Designing an antibody against YukD

The target is YukD, a small ubiquitin-like protein from Bacillales.

Target sequence: MYIEVTVDLSHYDAEEFDLRLSDFHSIKKMIDIAWQARSISERQREGHWVRVVNKQTAFPGYLTLAECGITTGDRLEIL

Starting antibody Fv: VH: EVQLVESGGGLVKPGGSLKLSCAASGFTFSEYYMSWVRQTPEKRLEWVAMINQSGGQSYYPDSVKGRFTISRDNAKNTLYLQMSSLRSEDTAMYYCARNRSDGSFAYWGQGTLVTVSS VL: DIQMTQSPASQSASLGESVTITCLASQTIGTDLAWYQQKPGKSPQLLIYAASKRKDGVPSRFSGSGSGTKFSFKISSLQAEDFVSYYCQQYDSLPFTFGGGTKLEIK

Co-folded model of the target and the binder:
């Protein structure tokens, strides 16, 4: 199912953006997309964690967006 | 010193139920994802359940989904595995394991043996 | 599900020799691979994570390499305590899956 999320890149000093993608993608794949979209050269941190800001819950990169219950309107802070 | 101590294993007939416990000490239990990993008599290792820090999210492979339930009590520093509809292929040593941030398993208990036999 | 094919299933070697164990993943897993040692009667112990990084306290004779689908684990200068079993594990995605194991035996 396609969803739309806000990707918060403030820990990497990059501008946030809205991203539309399939929820079958892993969190780490979503992070890879963000790295490409913002040309980030800094290495991703171990485990590829995101915090779902509006739900105050963190998830590791090996989970899919669907496995985390992430859906349209969620704000994802890349840790 | 991180310690994980499993208990509750035993002999059970097919179709039966059993609840395993894992007592955790030496770390802040509520900060970690926890897993159960089993080792069959053929020495194969299989991940069978994982639970997040609060206990609000749990994950299973298809082989045990619907039959096994992982849970935790953070006030008691204890991880549980409720097993039901047990089959002979569930016979294994069951290990409690603490997940690293990357998904690998740095700390394991000593295991508790579950034998499912007629 | 990602299948991990580990080879060989068993290997004989002498003290002081080197051995290499291989794991093949059925699809790319990047570097999300761990290696475990298991002594008889004991639980597995993590040696290598991220394909090539040694856990603190693991001797330098243990090393790992690879990415994508092919991974190698090498033990240099074999010592008596090294003749035990070894497993790989992928953690790229759920379900986490393990290789079938390699039993290392002294000649």
């Amino acid at each position: 199912m396609y969803i739309e999320v806000t990707v918060d890149l403030s820990h990497y000093d990059a501008e946030e953006f809205d991203l539309r993608l399939s929820d079958f993608h892993s969190i780490k794949k979503m992070i890879d997309i963000a790295w490409q979209a913002r040309s980030i050269s800094e290495r991703q941190r171990e485990g590829h964690w995101v915090r779902v800001v509006n739900k105050q819950t963190a998830f590791p990169g090996y989970l899919t967006l669907a496995e985390c219950g992430i859906t349209t309107g969620d704000r994802l802070e890349i840790l | 010193e991180v310690q994980l101590v499993e208990s509750g294993g035993g002999l059970v007939k097919p179709g039966g139920s059993l609840k395993l416990s894992c007592a955790a000490s030496g770390f802040t239990f509520s900060e970690y994802y926890m897993s159960w990993v089993r080792q069959t008599p053929e020495k194969r290792l299989e991940w069978v359940a994982m639970i997040n820090q609060s206990g609000g999210q749990s994950y299973y492979p298809d082989s045990v989904k619907g039959r096994f339930t992982i849970s935790r009590d953070n006030a008691k520093n204890t991880l549980y595995l409720q097993m039901s509809s047990l089959r002979s292929e569930d016979t294994a040593m069951y290990y409690c394991a603490r997940n690293r941030s990357d998904g690998s398993f740095a700390y394991w208990g000593q295991g508790t043996l579950v034998t499912v036999s007629s | 599900d990602i299948q991990m094919t580990q080879s060989p299933a068993s290997q004989s070697a002498s003290l002081g020799e080197s051995v290499t164990i291989t794991c093949l993943a059925s699809q790319t897993i990047g570097t999300d691979l761990a290696w475990y040692q298991q002594k008889p009667g004991k639980s597995p112990q993590l040696l290598i994570y991220a394909a090539s990084k040694r856990k603190d306290g693991v001797p330098s004779r243990f090393s790992g390499s690879g990415s994508g689908t092919k991974f190698s684990f090498k033990i240099s200068s074999l010592q008596a305590e090294d003749f035990v079993s070894y497993y790989c594990q992928q953690y790229d995605s759920l379900p986490f899956t393990f290789g079938g194991g390699t039993k290392l035996e002294i000649k």

The site spans target helix residues K28, E67 and C68, strand residues T57, A58 and F59, and loop residues E46, G47, W49, P60, Y62 and L63. Binder residues are marked HC (heavy chain) or LC (light chain) and numbered sequentially along each chain. All structures and binding outcomes here are computed, not measured. Each variant is built on the baseline, the best design so far, and replaces it only by outranking it.

Problem: HC Y59 rests against target L63 and E67, while LC Y49 and S93 graze target E46 and Y62, respectively. Would HC Y59Q with LC Y49I and S93P strengthen binding?

Solution: No, predicted binding is much weaker. No reliable pose emerges, so contacts cannot explain why.

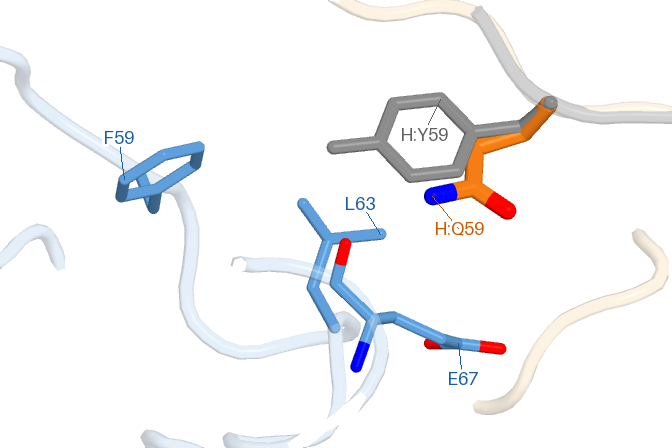
HC Y59Q overlaid on the baseline pose, with the old side chain gray, the new one orange, and target F59, L63 and E67 blue. These views use one predicted model apiece and draw its polar contacts as dashes; the text goes by what most predictions agree on, which may be fewer bonds.

Problem: HC Y33 lies against target W49 and P60 and hydrogen-bonds to the target A58 backbone; HC Y59 meets target L63 and E67. Will the HC Y33F and Y59H variant bind worse?

Solution: Yes, it is predicted to. HC F33 keeps the packing but lacks the bonding hydroxyl, and HC H59 reaches only target L63. These losses may outweigh a new hydrogen bond from HC Q57 to the target E67 backbone.

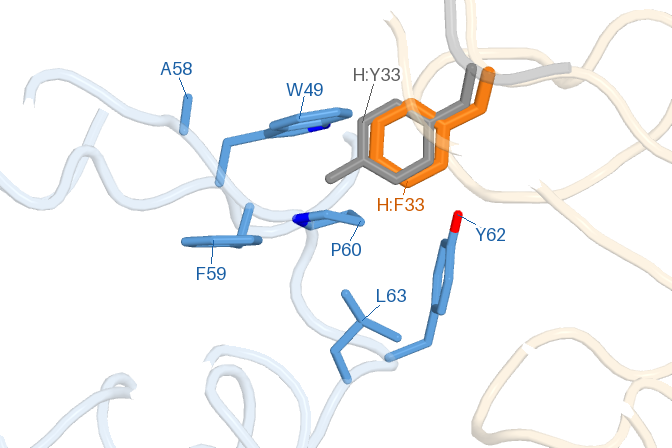
HC Y33F beside target W49, A58 and P60.

Problem: HC R100 forms a salt bridge with target E46, and LC Y91 brushes target K28 and Y62. Would HC R100I with LC Y91H tighten or loosen the grip?

Solution: Loosen it greatly, in the prediction. The pose is uncertain, but isoleucine cannot form that bridge, a plausible cause.

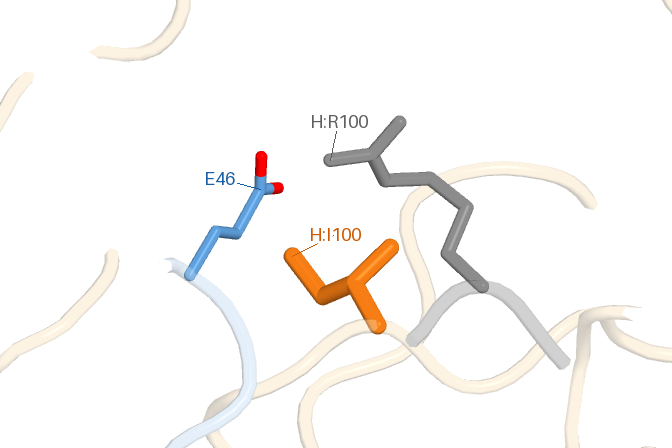
HC R100I beside target E46.

Problem: HC Q57 leans on target F59, and LC Y91 skims target K28 and Y62. Is HC Q57N with LC Y91H affinity-enhancing, reducing or neutral?

Solution: Enhancing, as computed, and both mutations enter the baseline. Both new residues touch the target only lightly, and HC D102 stops pressing on target E46. Less crowding of like charges might help, but the contacts give no clear explanation.

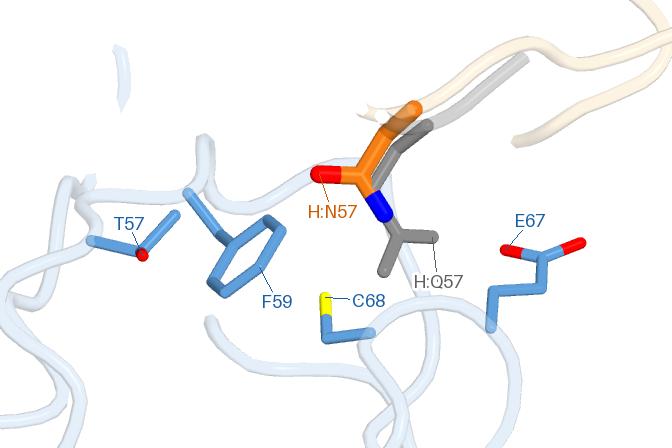
HC Q57N near target T57, F59 and E67.

Problem: HC Y33 contacts target W49 and P60, LC K53 sits near the similarly charged target R43, and LC L94 covers target Y62 and L63. Would adopting HC Y33E with LC K53Y and L94V improve the baseline?

Solution: No, it is a large predicted setback. HC E33 keeps target W49 and hydrogen-bonds to target Y62 but loses P60. LC Y53 makes no lasting contact, while LC V94 keeps its packing and adds a backbone bond to target Y62. Losing the HC 33 ring may be the main cost.

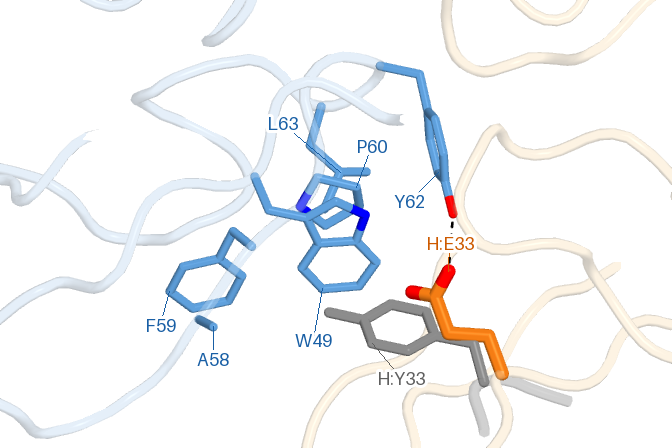
HC Y33E among target W49, P60 and Y62.

Problem: HC M50 presses on target Y62, HC G103 grazes it, and LC L94 contacts target Y62 and L63. Does a variant with HC M50F, HC G103L and LC L94I bind better or worse?

Solution: Far worse, by prediction, with no dependable pose. Extra bulk may crowd target Y62.

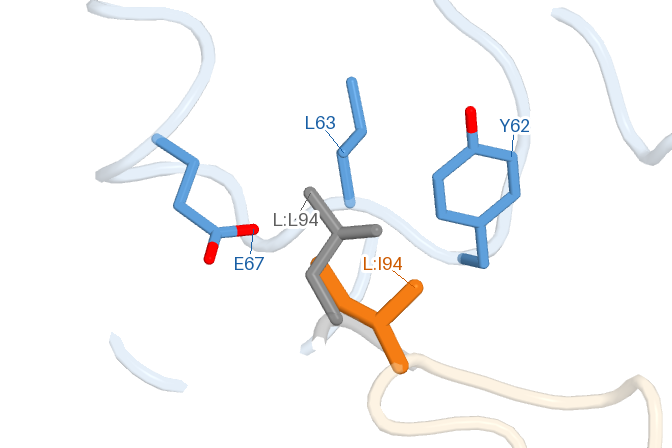
LC L94I near target Y62, L63 and E67.

Problem: HC Y59 touches target L63 and E67, LC K53 neighbours target R43, and LC D92 holds target K28 by a salt bridge and a backbone hydrogen bond. Would HC Y59S with LC K53N and D92T make binding stronger?

Solution: No, it is expected to weaken. HC S59 and LC N53 make no steady contact, LC T92 only brushes target Y62, and LC D32 also loses its bridge to target K28. Lost packing and charge pairing probably both matter.

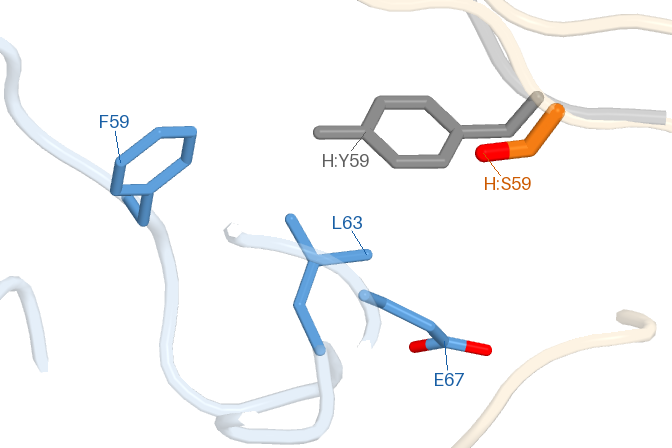
HC Y59S near target F59, L63 and E67.

Problem: HC Y33 sits on target W49 and P60, HC Q53 skims target W49, and HC Y59 meets target L63 and E67. Is the HC Y33F, Q53D and Y59H variant going to bind worse?

Solution: No, it is predicted to bind better and becomes the baseline. Both new rings keep the packing, HC D53 has no stable contact, and HC N57 now rests on target F59 and hydrogen-bonds to the target E67 backbone. The same ring mutations lost earlier, so HC D53, the changed baseline or both may make the difference.

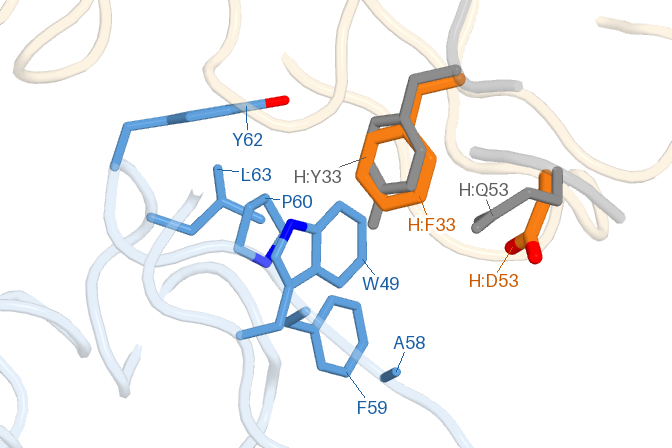
HC Y33F and Q53D near target W49, F59 and P60.

Problem: HC N52 grazes target T57 and F59, LC Y49 grazes target E46, and LC D92 pairs with target K28. Would HC N52Q with LC Y49E and D92V tighten or loosen the hold?

Solution: The modelled hold loosens sharply. HC Q52 changes little, but LC E49 puts negative charge near target E46. Both bridges to target K28 vanish, as do hydrogen bonds to target E46 and E67. Poorer charge matching is a likely cause.

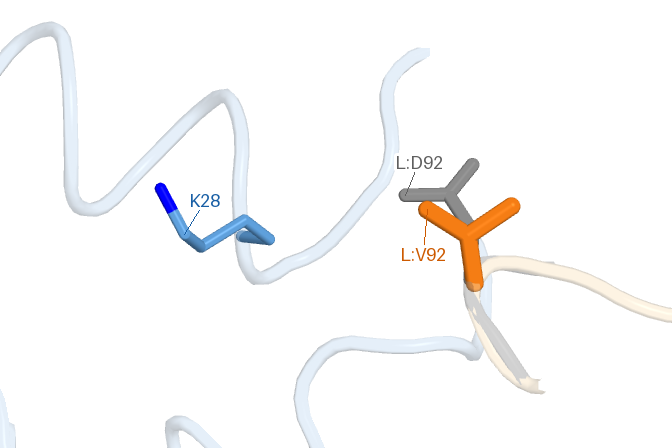
LC D92V beside target K28.

Problem: HC S101 hydrogen-bonds to target E46, and both touches target W49 and bonds to it through the backbone. HC D102 lies near target E46, another acid. How should HC S101E with D102N be categorised?

Solution: As strongly reducing predicted affinity. HC N102 nestles against target E46, but HC E101 keeps only the backbone bond, and HC N57 loses its hydrogen bond. Replacing a partner of target E46 with a like charge probably hurts.

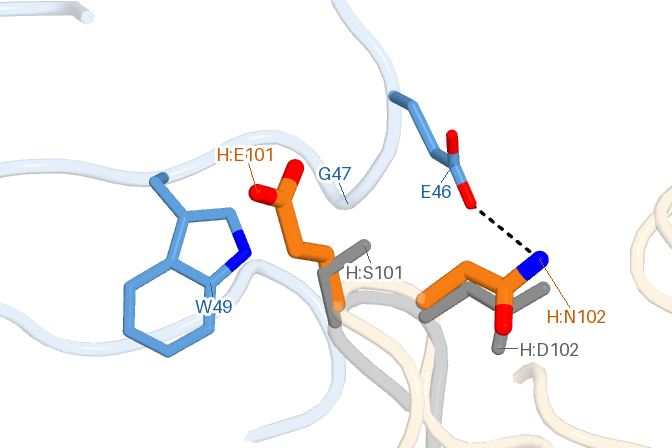
HC S101E and D102N near target E46, G47 and W49.

Problem: HC F33 contacts target W49 and P60, HC N57 engages target F59 and E67, and LC Y49 brushes target E46. Would switching to HC F33Y, HC N57G and LC Y49A be an improvement?

Solution: No, a major computed setback. HC Y33 retains the packing, but HC G57 and LC A49 lose touch with the target. HC H59 slips off target E67, and HC S101 loses its bond to target E46. Removing side chains may leave the interface less supported.

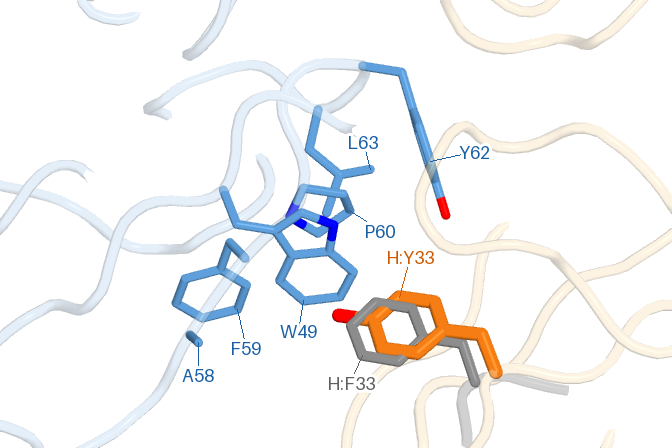
HC F33Y beside target W49, A58 and P60.

Problem: HC S58 has no steady contact, HC S101 bonds to target E46 and W49, and LC S93 skims target Y62. Does a variant with HC S58T, HC S101I and LC S93G bind better or worse?

Solution: Better, by prediction, and all three carry forward. HC I101 gives up the hydrogen bond to target E46 but lies against both E46 and W49, keeping the backbone bond. The other two contacts are unchanged, so added packing is a plausible reason, though no mutation is tested alone.

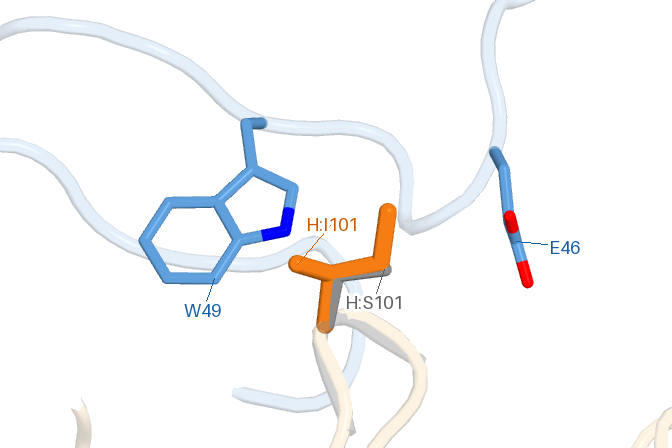
HC S101I beside target E46 and W49.

Problem: HC F33 covers target W49 and P60, HC D102 neighbours target E46, and LC G93 grazes target Y62. With HC F33V, HC D102N and LC G93A, would binding get stronger?

Solution: No, modelled binding falls steeply. HC N102 gains a hydrogen bond to target E46 and LC A93 changes little, but HC V33 merely brushes target W49 and Y62, and HC N57 loses its bond. Valine seems too small to replace the ring.

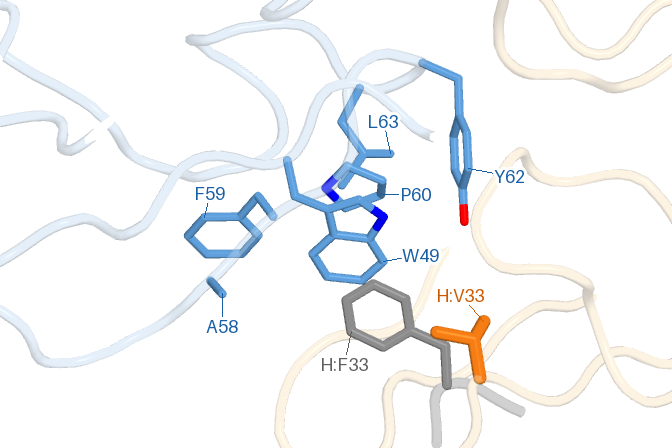
HC F33V among target W49, P60 and Y62.

Problem: HC F33 rests on target W49 and P60, while HC N99 and G103 lightly touch target Y62. Will the HC F33Y, N99T and G103D variant bind worse?

Solution: Yes, far worse in the prediction, with no trustworthy pose. Earlier baselines accommodate HC Y33, so suspicion falls on the other two mutations.

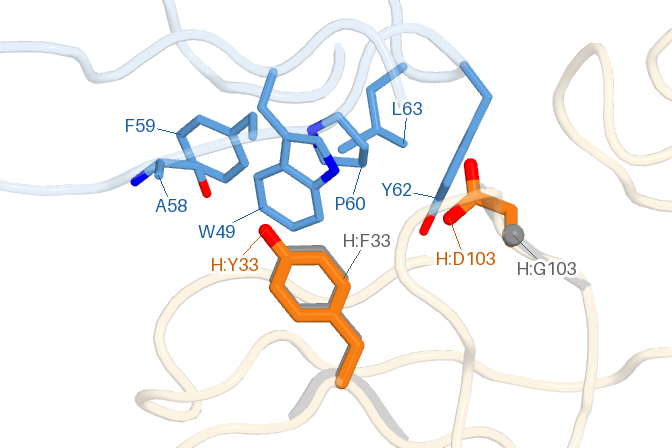
HC F33Y and G103D overlaid on the baseline pose near target W49, P60 and Y62.

Problem: HC R100 bridges to target E46, while HC D102 holds a like charge near that acid. Would HC R100K with D102K tighten or loosen the grip?

Solution: The predicted grip is far looser, and the pose is unresolved. Positive charge alone seems insufficient; arginine's reach and shape may matter.

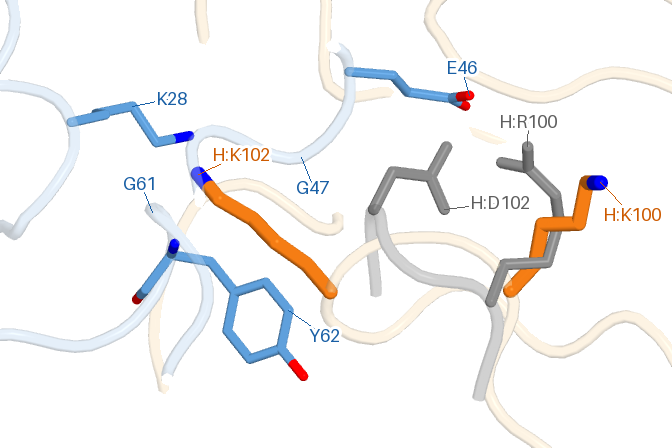
HC R100K and D102K overlaid on the baseline pose near target K28, E46 and Y62.

Problem: HC N57 engages target F59 and E67, HC H59 meets target L63 and E67, and HC I101 lies on target E46 and W49. Do HC N57F, H59Y and I101S together enhance, reduce or preserve affinity?

Solution: They greatly reduce computed affinity. HC F57 contacts target F59 and L63 without the E67 backbone bond. HC Y59 bonds to target E67 but leaves L63, and HC S101 leaves target E46. The new contacts apparently cannot repay those losses.

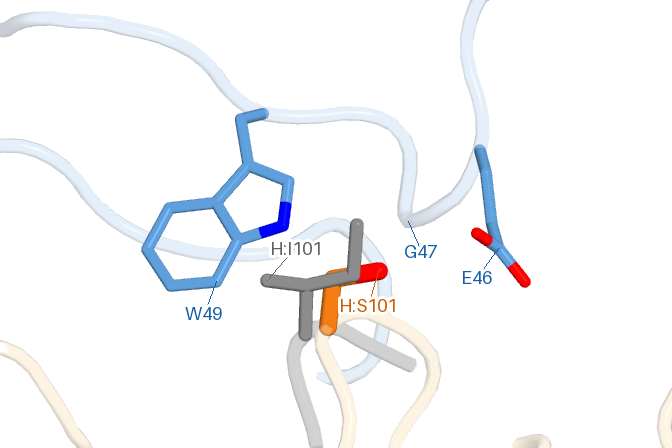
HC I101S near target E46, G47 and W49.

Problem: HC D102 sits close to target E46, and HC G103 skims target Y62. Would HC D102S with G103F improve on the baseline?

Solution: No, a severe setback is predicted. HC S102 meets target E46, and HC F103 spreads over target W49, P60 and Y62. However, the pose shifts: HC F33 loses target P60, and HC N57 loses target F59 and E67. The added ring probably displaces established contacts.

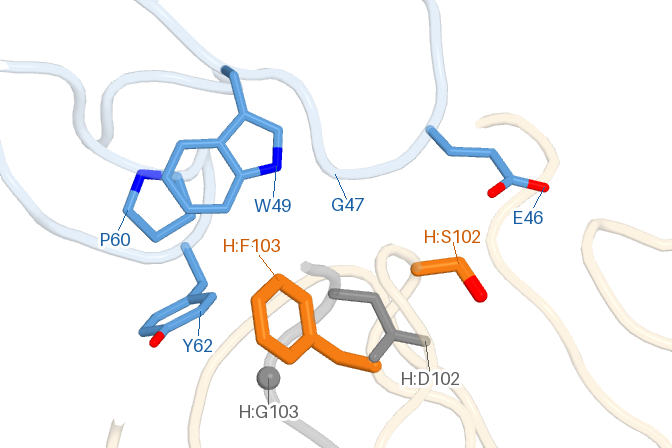
HC D102S and G103F near target E46, W49, P60 and Y62.

The best design carries HC Y33F, Q53D, Q57N, S58T, Y59H and S101I with LC Y91H and S93G. It is predicted to bind far better than the start, with a confidently modelled interface.

Final design: VH: EVQLVESGGGLVKPGGSLKLSCAASGFTFSEYFMSWVRQTPEKRLEWVAMINDSGGNTHYPDSVKGRFTISRDNAKNTLYLQMSSLRSEDTAMYYCARNRIDGSFAYWGQGTLVTVSS VL: DIQMTQSPASQSASLGESVTITCLASQTIGTDLAWYQQKPGKSPQLLIYAASKRKDGVPSRFSGSGSGTKFSFKISSLQAEDFVSYYCQQHDGLPFTFGGGTKLEIK

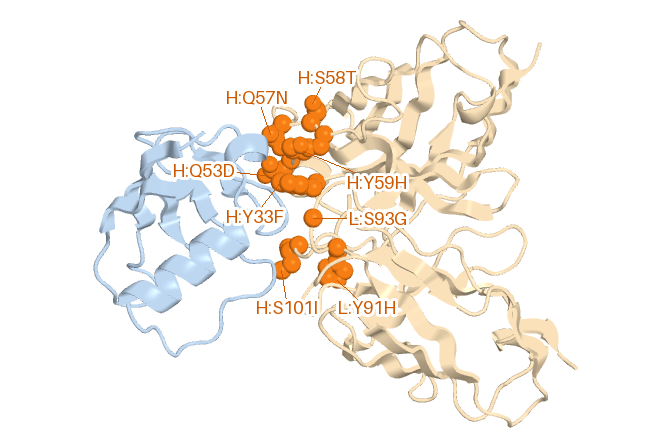
The whole final complex, with the target pale blue, the binder pale orange and side chains changed from the start as orange spheres.

The predictions favor an aromatic ring at HC 33 against target W49 and P60, and isoleucine at HC 101 against target E46 and W49. They favor asparagine at HC 57 for target F59 and the E67 backbone, alongside histidine at HC 59 for target L63 and E67. Hydrophobic HC M50, LC L94 and LC F96 surround target Y62. Two charge anchors complete the interface: HC R100 for target E46, and LC D32 and D92 for target K28.

The predictions disfavor removing the rings at HC 33 or 59, replacing HC R100 or LC D92, adding acids near target E46, and enlarging HC G103. Every variant combines mutations, so these preferences are inferences that may depend on the surrounding residues.